Side-chain changes in a minibinder against cyanobacterial pyrrolidone-carboxylate peptidase

The target is pyrrolidone-carboxylate peptidase from Cyanophyceae, an enzyme that removes pyroglutamate from the N-terminus of peptides. The site is a largely helical surface with an adjoining strand and loops, against which a 68-residue binder is modelled.

Target sequence: MRGKILLTSFQPWLEHHTSNASDDLLCQLKARRLAFADFLFLHHLPVETAIASAKTIQAIAAYQPDLVLCCGMAEKRDRLTVESQAFYQGQQLQTRLDLQALTAPLEFTEISDDAGKFVCEGLYFQVLKHLQRQQSQARTLFLHVPLLTAANRPLILRDVETMLHWLLHNVLAFPIDP

Starting binder sequence: QQREFIRAEILRFRDRLIELAALFFEMFKENEDDDDDDDVEDIAQDFLELLVELGRELLRRLEAAQQQ

Predicted structure:
């Protein structure tokens, strides 16, 4: 039938932030009322690895998504980036997704191999490990979102929709309705 | 000053521990009536790993304050 996509975002990162770019992205996607998949938006994860991971794992168990797209803010990046790996506590896990193929049609997205050393990398690692332990067919990807501006927002939204279509069709074998 | 900060951090850790346990207890309950033992073991492993991470987060917060 239709694929099921869980998307996650973080609450504001610092005191001076009124929002988090990851949540700004989720709000923009939600407002577009996309119909090519079933969507569950898990907003405002706390900026704490353990609780953010636990909430995401609970949502995975309850919703049974085909794709988990974890989003975090990358204030110092100027493009959307997809993370190839997570290092956490001396261990390393890599995505099994072909990121070169995924990003080939994208015009504002790059591949990153450094998800950072904090909550974002920890969450990505824990979700990768959880799905691996479950021997799940679900796929996960971590997306680092730059600050959204009037200039970059349409490019980022187009790339996110393109990557979601690509993942559902090419990796998860769901048909894409027009 | 430092004692009150440490006390506040321990209370925060307690609150996070309670929340973590509640989340995983609900997952344990949903699987208690199922005959799938592998799911229960996986839930237990996830819980223990995140419990360790919660403790590491406390340590990082205490270390950061030490560098004021």
């Amino acid at each position: 039938m239709r694929g099921k996509i869980l998307l996650t975002s973080f609450q504001p990162w610092l005191e001076h932030h009124t929002s988090n770019a990851s949540d700004d992205l989720l709000c923009q996607l939600k407002a577009r009322r996309l119909a090519f998949a079933d969507f569950l938006f898990l907003h405002h994860l706390p900026v704490e690895t353990a609780i953010a991971s636990a909430k995401t794992i609970q949502a995975i168990a309850a919703y049974q998504p085909d794709l988990v797209l974890c989003c975090g803010m990358a204030e110092k990046r100027d493009r959307l980036t997809v993370e190839s790996q997570a290092f956490y506590q001396g261990q390393q896990l890599q995505t099994r997704l072909d990121l070169q193929a995924l990003t080939a049609p994208l015009e504002f997205t790059e591949i990153s191999d450094d998800a950072g050393k904090f909550v974002c990398e920890g969450l990505y690692f824990q979700v990768l490990k959880h799905l691996q332990r479950q021997q799940s067919q679900a796929r996960t990807l971590f997306l680092h979102v730059p600050l959204l501006t009037a200039a970059n927002r349409p490019l980022i939204l187009r790339d996110v929709e393109t990557m979601l279509h690509w993942l559902l069709h090419n990796v998860l074998a769901f048909p894409i309705d027009p | 000053q430092q004692r009150e900060f440490i006390r506040a951090e321990i209370l925060r850790f307690r609150d996070r521990l309670i929340e973590l346990a509640a989340l995983f207890f609900e997952m344990f309950k949903e699987n208690e009536d199922d005959d799938d033992d592998d799911d229960v073991e996986d839930i237990a492993q996830d819980f223990l790993e995140l419990l360790v991470e919660l403790g590491r987060e406390l340590l990082r917060r205490l270390e950061a304050a030490q560098q004021q």

All structures and effects on binding described here come from calculation, not experiment.

The binder's first helix faces the target's Glu48, Ile51, Ala54, Lys55 and Gln58. Its second runs past the target's Ala50, Tyr88, Gln126, His130 and Arg133. Each trial alters the current lead, initially the starting design, and is compared with it. All changes are in the binder.

Trial 1. Arg16Lys with Glu53Met is predicted to be tolerated, and the current lead stands. In the first helix, Lys16 still touches target Ile51 but loses the salt bridge to target Glu48. In the second, Met53 keeps the packing on target Thr49, Ala50 and Tyr88, and trades the hydrogen bond to Tyr88 for contact with Gln126. Both polar links seem dispensable, although the new packing may offset their loss.

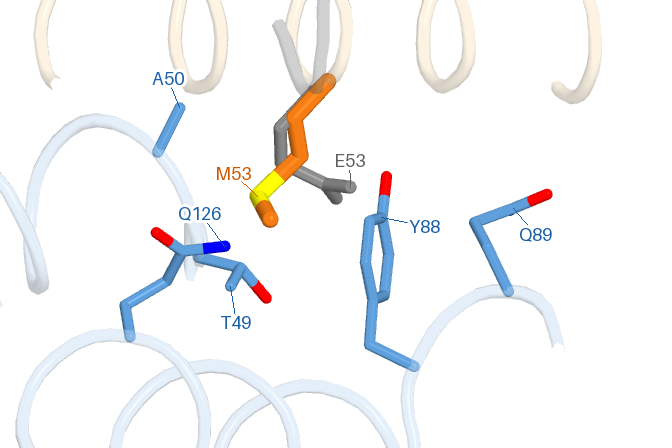
Glu53Met near Thr49, Ala50, Tyr88 and Gln126, with the old side chain in gray, the new one in orange and target residues in blue. Each close-up shows one of several predicted models, with close polar atoms joined by dashes; the text goes by what most predictions agree on, which may be fewer bonds.

Trial 2. Gln45Glu leaves predicted affinity about level and is not retained. Gln45, in the second helix, rests against target Arg133, and glutamate forms a salt bridge there instead. That arginine already pairs with the binder's Asp46 and Glu49, so another acid may add little.

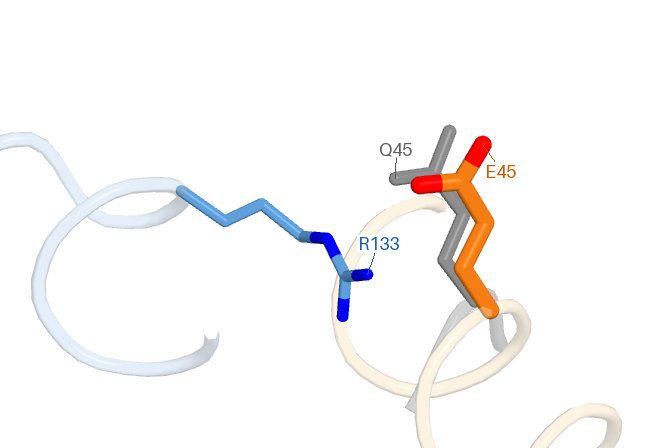
Gln45Glu beside target Arg133.

Trial 3. Asp42Val is expected to enhance affinity, and the variant becomes the current lead. Asp42, early in the second helix, lies against target Arg133 and hydrogen-bonds to Gln134. Valine gives up that bond and packs on both residues. Their side chains have nonpolar stems, which a small hydrophobic group can plausibly cover without the cost of stripping water from a carboxylate.

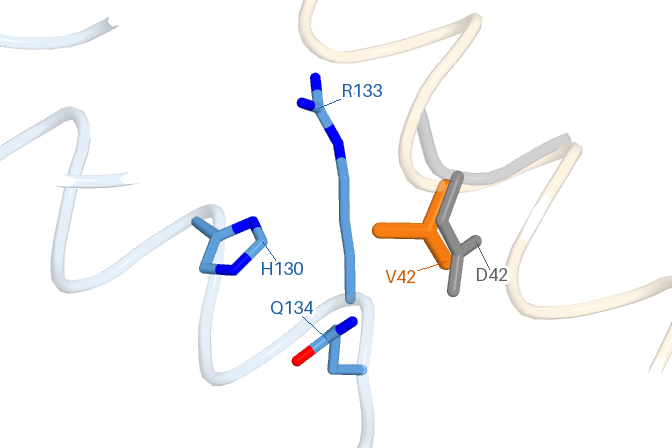
Asp42Val with target His130, Arg133 and Gln134.

Trial 4. Ile43Tyr is predicted to be neutral, so the current lead keeps isoleucine. Ile43 has no consistent contact with the target, whereas the longer tyrosine reaches from the second helix to target Ile57, Ala61 and His130. The contacts do not explain why this extra packing brings no computed gain.

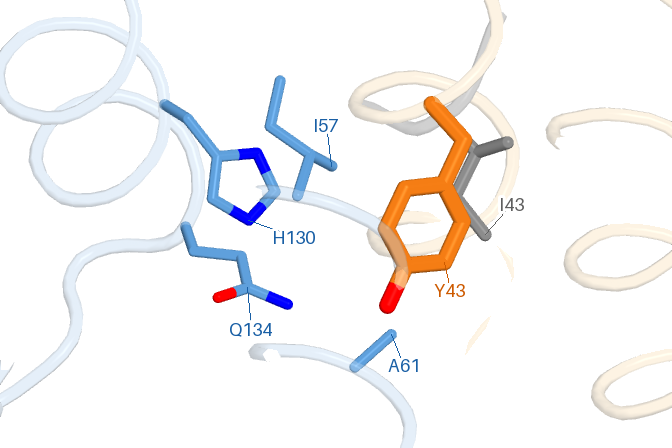
Ile43Tyr with target Ile57, Ala61, His130 and Gln134.

Trial 5. Asp46Tyr with Arg56Tyr is strongly disfavored by the calculation and is discarded. In the current lead, Asp46 packs on target Ile57 and His130, hydrogen-bonds to His130 and forms a salt bridge with Arg133. Farther along the second helix, Arg56 hydrogen-bonds to target Gln89. The variant has no reliable modelled position on the target. A bulky, uncharged ring could disrupt the network around Asp46, but either change may be responsible.

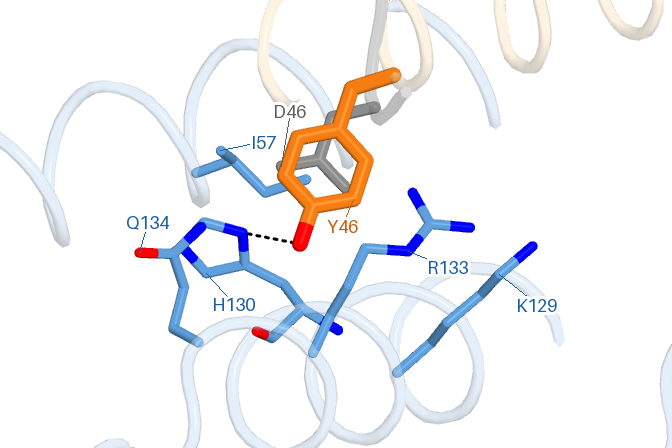
Asp46Tyr with target Ile57, His130 and Arg133.

Trial 6. Glu26Pro is predicted to be tolerated but is not adopted. Glu26 only grazes target Gln58, and proline makes no lasting contact. The binder's Leu20 and Met27 lose some packing, while its Leu54 gains some. Proline usually strains a helix, and the contacts leave unclear why the first helix accepts it here.

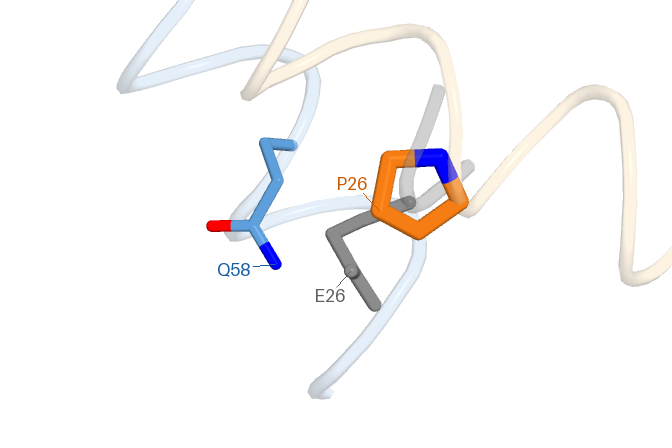
Glu26Pro near target Gln58.

Trial 7. With Arg12Glu and Arg16Glu together, predicted affinity falls, and the current lead is kept. Both arginines project from the first helix to form salt bridges with target Glu48. Glu12 no longer engages the target, and Glu16, though still on target Ile51, brings its negative charge close to Glu48. Replacing attraction with repulsion is the likely cost, since losing only the Arg16 bridge is tolerated in trial 1.

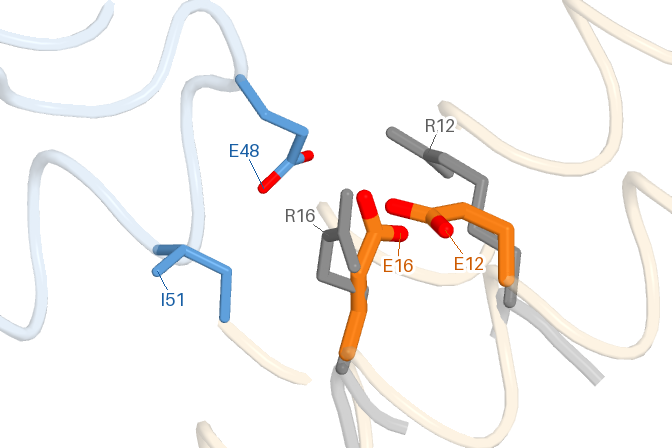
Arg12Glu and Arg16Glu with target Glu48 and Ile51.

Trial 8. Leu23Ile with Gln45Glu is predicted to be advantageous, and both enter the current lead. Leu23, in the first helix, packs on target Ala54 and Lys55, while the branched isoleucine sits on Ala54 and Gln58. Glu45 adds a salt bridge to its packing on target Arg133. Because Gln45Glu alone is neutral in trial 2, a better fit at position 23 is the likelier source, although that earlier design lacks Val42.

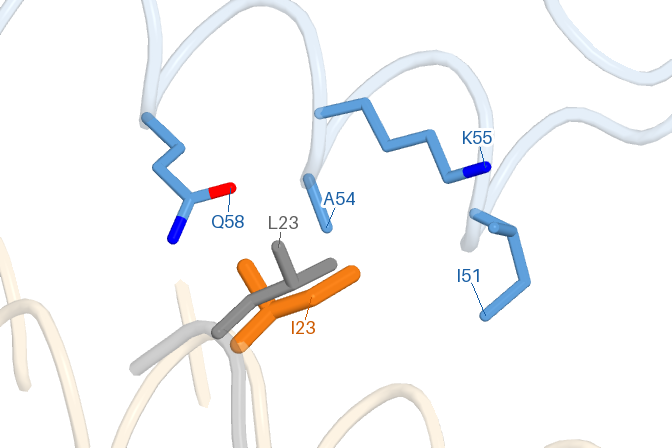
Leu23Ile with target Ile51, Ala54, Lys55 and Gln58.

Trial 9. Asp46Arg with Glu53Lys is predicted to be severely damaging and is dropped. The calculation cannot place this variant with confidence. Asp46 normally engages target His130 and Arg133, and Glu53 lies on target Thr49, Ala50 and Tyr88. An arginine facing Arg133 would be expected to repel it, but the two charge reversals are not tested separately.

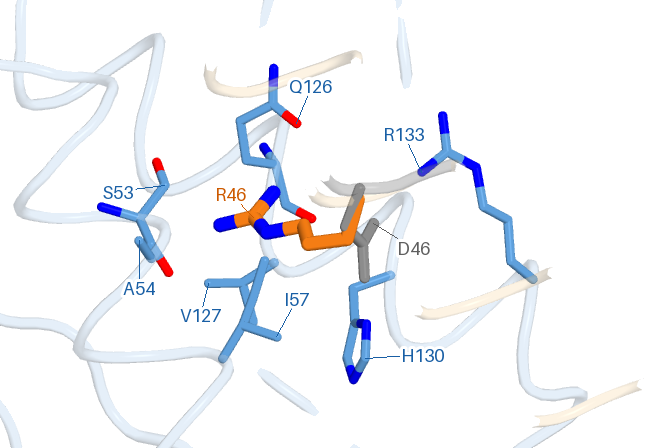
Asp46Arg laid onto the current lead's pose, with target Ile57, Gln126, His130 and Arg133.

Trial 10. Glu19Asp with Leu54Phe is expected to reduce affinity sharply, and neither is kept. Glu19 rests on target Ile51 and pairs with Lys55, while the binder's Leu54 covers target Ala50. No dependable complex emerges for the variant. Aspartate may be too short to reach the lysine, or phenylalanine too large for the space over the alanine.

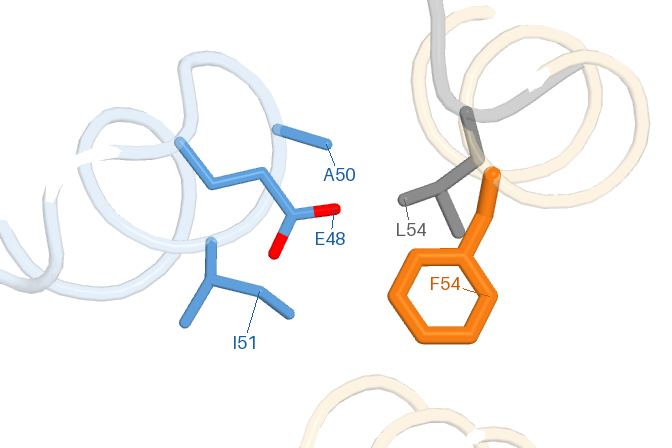
Leu54Phe with target Glu48, Ala50 and Ile51.

Trial 11. Leu20Arg is predicted to bind far worse, leaving the current lead in place. Leu20 packs from the first helix onto target Ile51, and with arginine the binding geometry becomes uncertain. A long, charged side chain probably cannot be accommodated against this nonpolar patch.

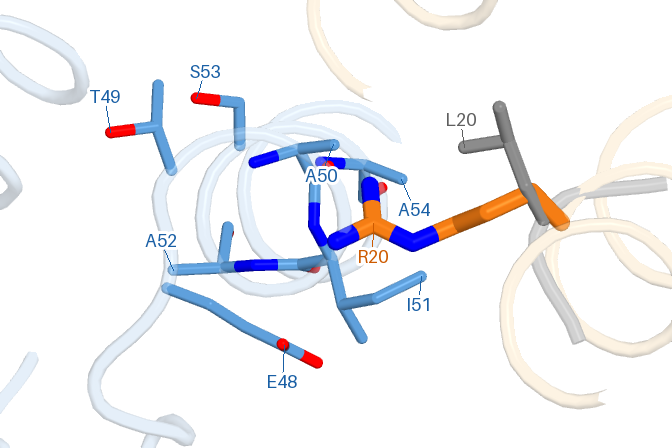
Leu20Arg superposed on the current lead's pose, with target Ala50, Ile51 and Ala54.

Trial 12. Leu50Asn lowers predicted affinity and is set aside. From the middle of the second helix, Leu50 spans target Ala50, Ser53, Ala54 and Gln126. Asparagine retains only the contact with Ala50. The shorter, polar side chain presumably leaves this central surface poorly covered.

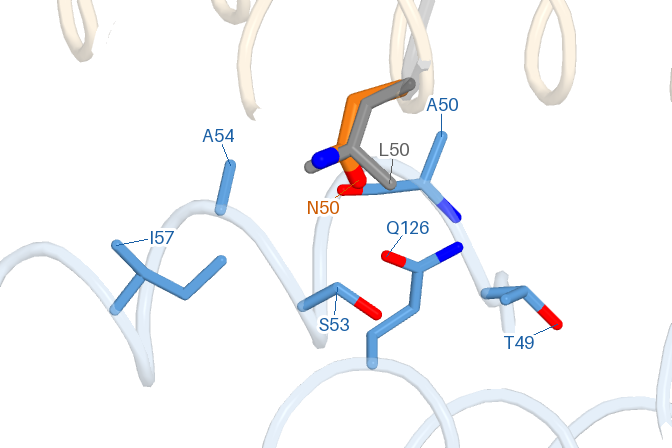
Leu50Asn with target Ala50, Ser53, Ala54 and Gln126.

Trial 13. Glu19Trp is disfavored by the calculation, so glutamate stays. Tryptophan keeps the contact with target Ile51 and also packs on Pro46 and Lys55, but cannot form the salt bridge to Lys55. The charge pair appears to be worth more than the added surface.

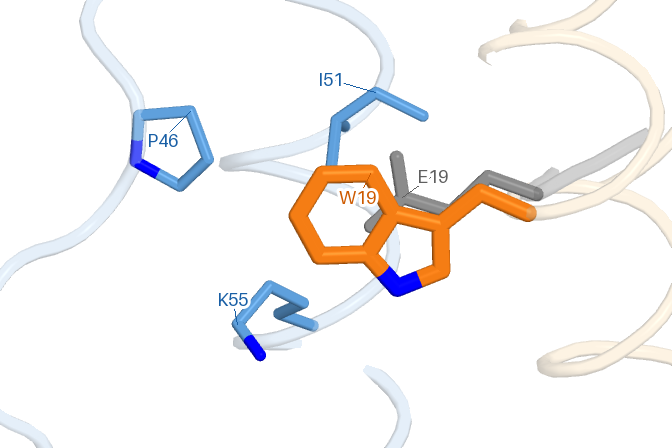
Glu19Trp with target Pro46, Ile51 and Lys55.

Trial 14. The reversion Glu45Gln makes little difference to predicted affinity, and the current lead keeps Glu45. Glutamine still packs on target Arg133, with a hydrogen bond replacing the salt bridge. This agrees with trial 2 and points to Leu23Ile as the main contributor in trial 8.

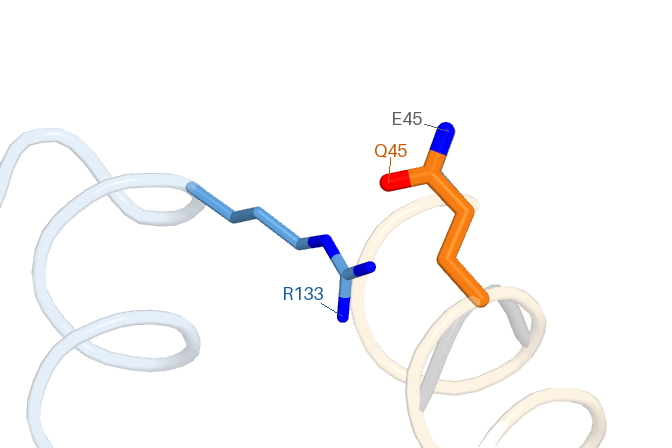
Glu45Gln beside target Arg133.

Trial 15. With Asp46Asn and Leu50Glu, predicted affinity falls steeply, and the pair is not retained. Asn46 hydrogen-bonds to target His130 and Arg133 but loses the salt bridge and the packing on Ile57. Glu50 touches target Ala50 and hydrogen-bonds to Ser53, giving up Ala54 and Gln126. The binder's Val42 also loses its contacts. As in trial 12, a polar residue at position 50 probably fits badly, and the lost charge at 46 may add to the cost.

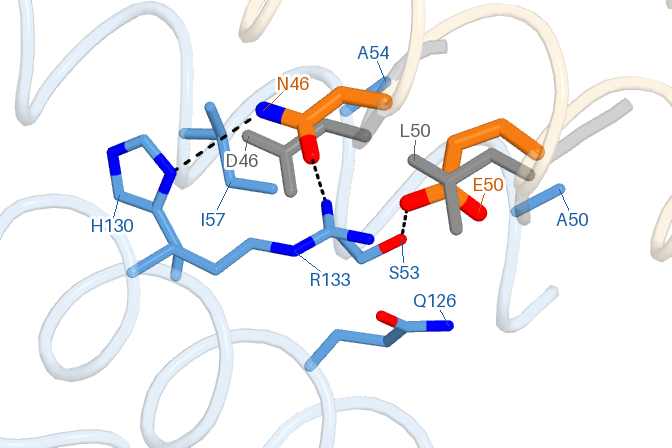
Asp46Asn and Leu50Glu with target Ala50, Ser53, His130 and Arg133.

Trial 16. Glu49Tyr with Glu53Asn is predicted to be highly damaging, and the current lead is unchanged. Tyr49 packs on target Phe125 and Gln126 but forfeits the salt bridges to Lys129 and Arg133. Asn53 only brushes target Tyr88 and Gln89, losing the glutamate's packing and hydrogen bond. The binder's Asp46 also loses its bridge to Arg133. Weaker charge pairing and shorter reach may both contribute.

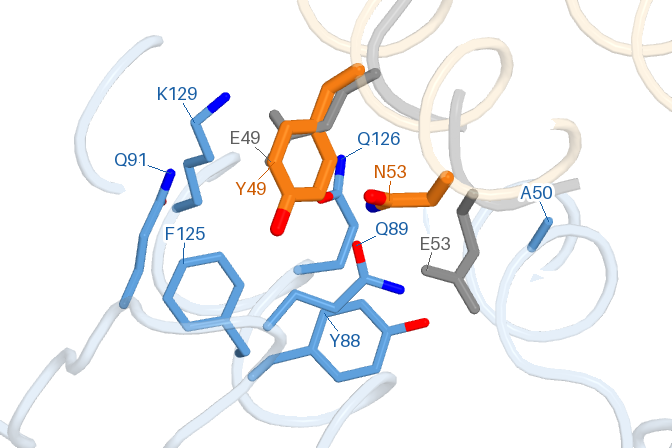
Glu49Tyr and Glu53Asn with target Tyr88, Phe125, Gln126 and Lys129.

Trial 17. Glu45Ala with Arg60Ile is predicted to be tolerated, without displacing the current lead. Alanine still touches target Arg133, though the salt bridge is gone. Arg60, late in the second helix, has only marginal contact with target Gln89, and isoleucine has no steady partner. Both positions appear peripheral.

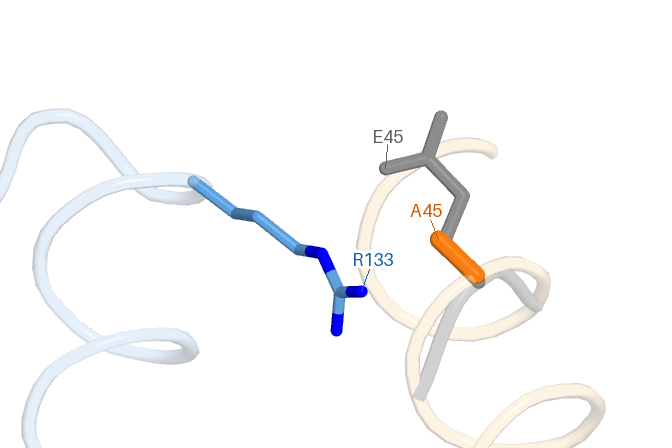
Glu45Ala beside target Arg133.

Trial 18. Leu20Ile with Ile43Tyr is predicted to bind better, and both are carried forward. Where Leu20 packs on target Ile51 alone, Ile20 also covers Ala50 and Ala54. Tyr43 again reaches target Ile57, Ala61 and His130. Its neutral result in trial 4 suggests that the fuller packing of Ile20 matters, but Leu20Ile is never tested alone and the changes may cooperate.

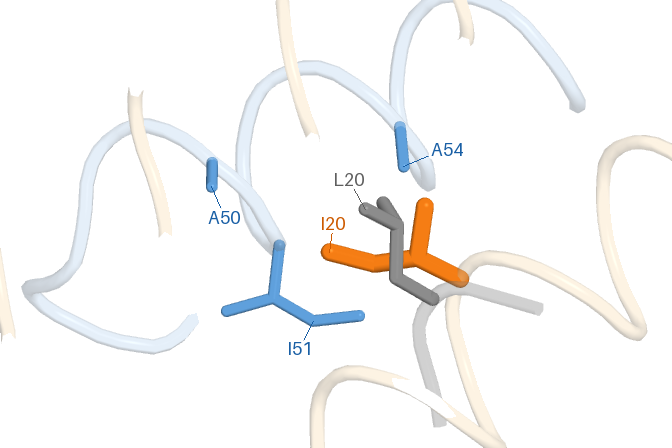
Leu20Ile with target Ala50, Ile51 and Ala54.

The design from trial 18 is the best overall. It carries Leu20Ile, Leu23Ile, Asp42Val, Ile43Tyr and Gln45Glu, has a confidently modelled interface and is predicted to bind far better than the starting design.

Final binder sequence: QQREFIRAEILRFRDRLIEIAAIFFEMFKENEDDDDDDDVEVYAEDFLELLVELGRELLRRLEAAQQQ

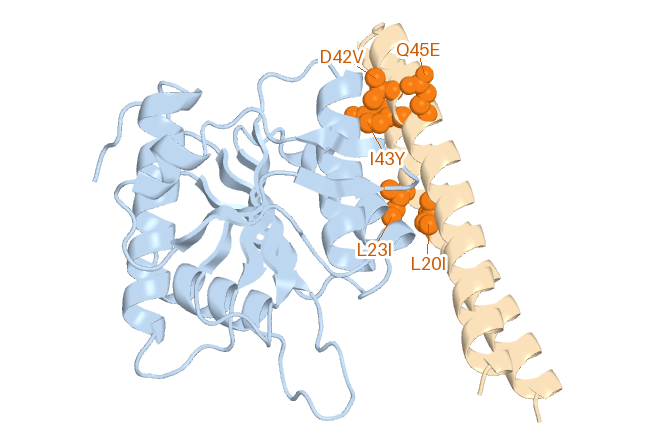
The final complex, with the target in pale blue, the binder in pale orange and side chains that differ from the start as orange spheres.

For this target, the predictions favor a nonpolar center bordered by complementary charges. Binder positions 20, 23 and 50 cover the surface around target Ala50, Ile51 and Ala54, and the preferred design has isoleucine, isoleucine and leucine there. Valine is favored over aspartate at 42, against target Arg133 and Gln134. At the border, the calculations support basic residues at 12 and 16 facing target Glu48, and glutamate at 19 facing target Lys55. They also support keeping Asp46 and Glu49 near target Arg133, Leu54 over target Ala50 and a long side chain at 53 against target Tyr88, although these are only changed in pairs. Binder positions 26, 45 and 60 appear permissive. The predictions argue against polar or charged residues at 20 and 50, acids at both 12 and 16, and trading the border's salt bridges for aromatic bulk.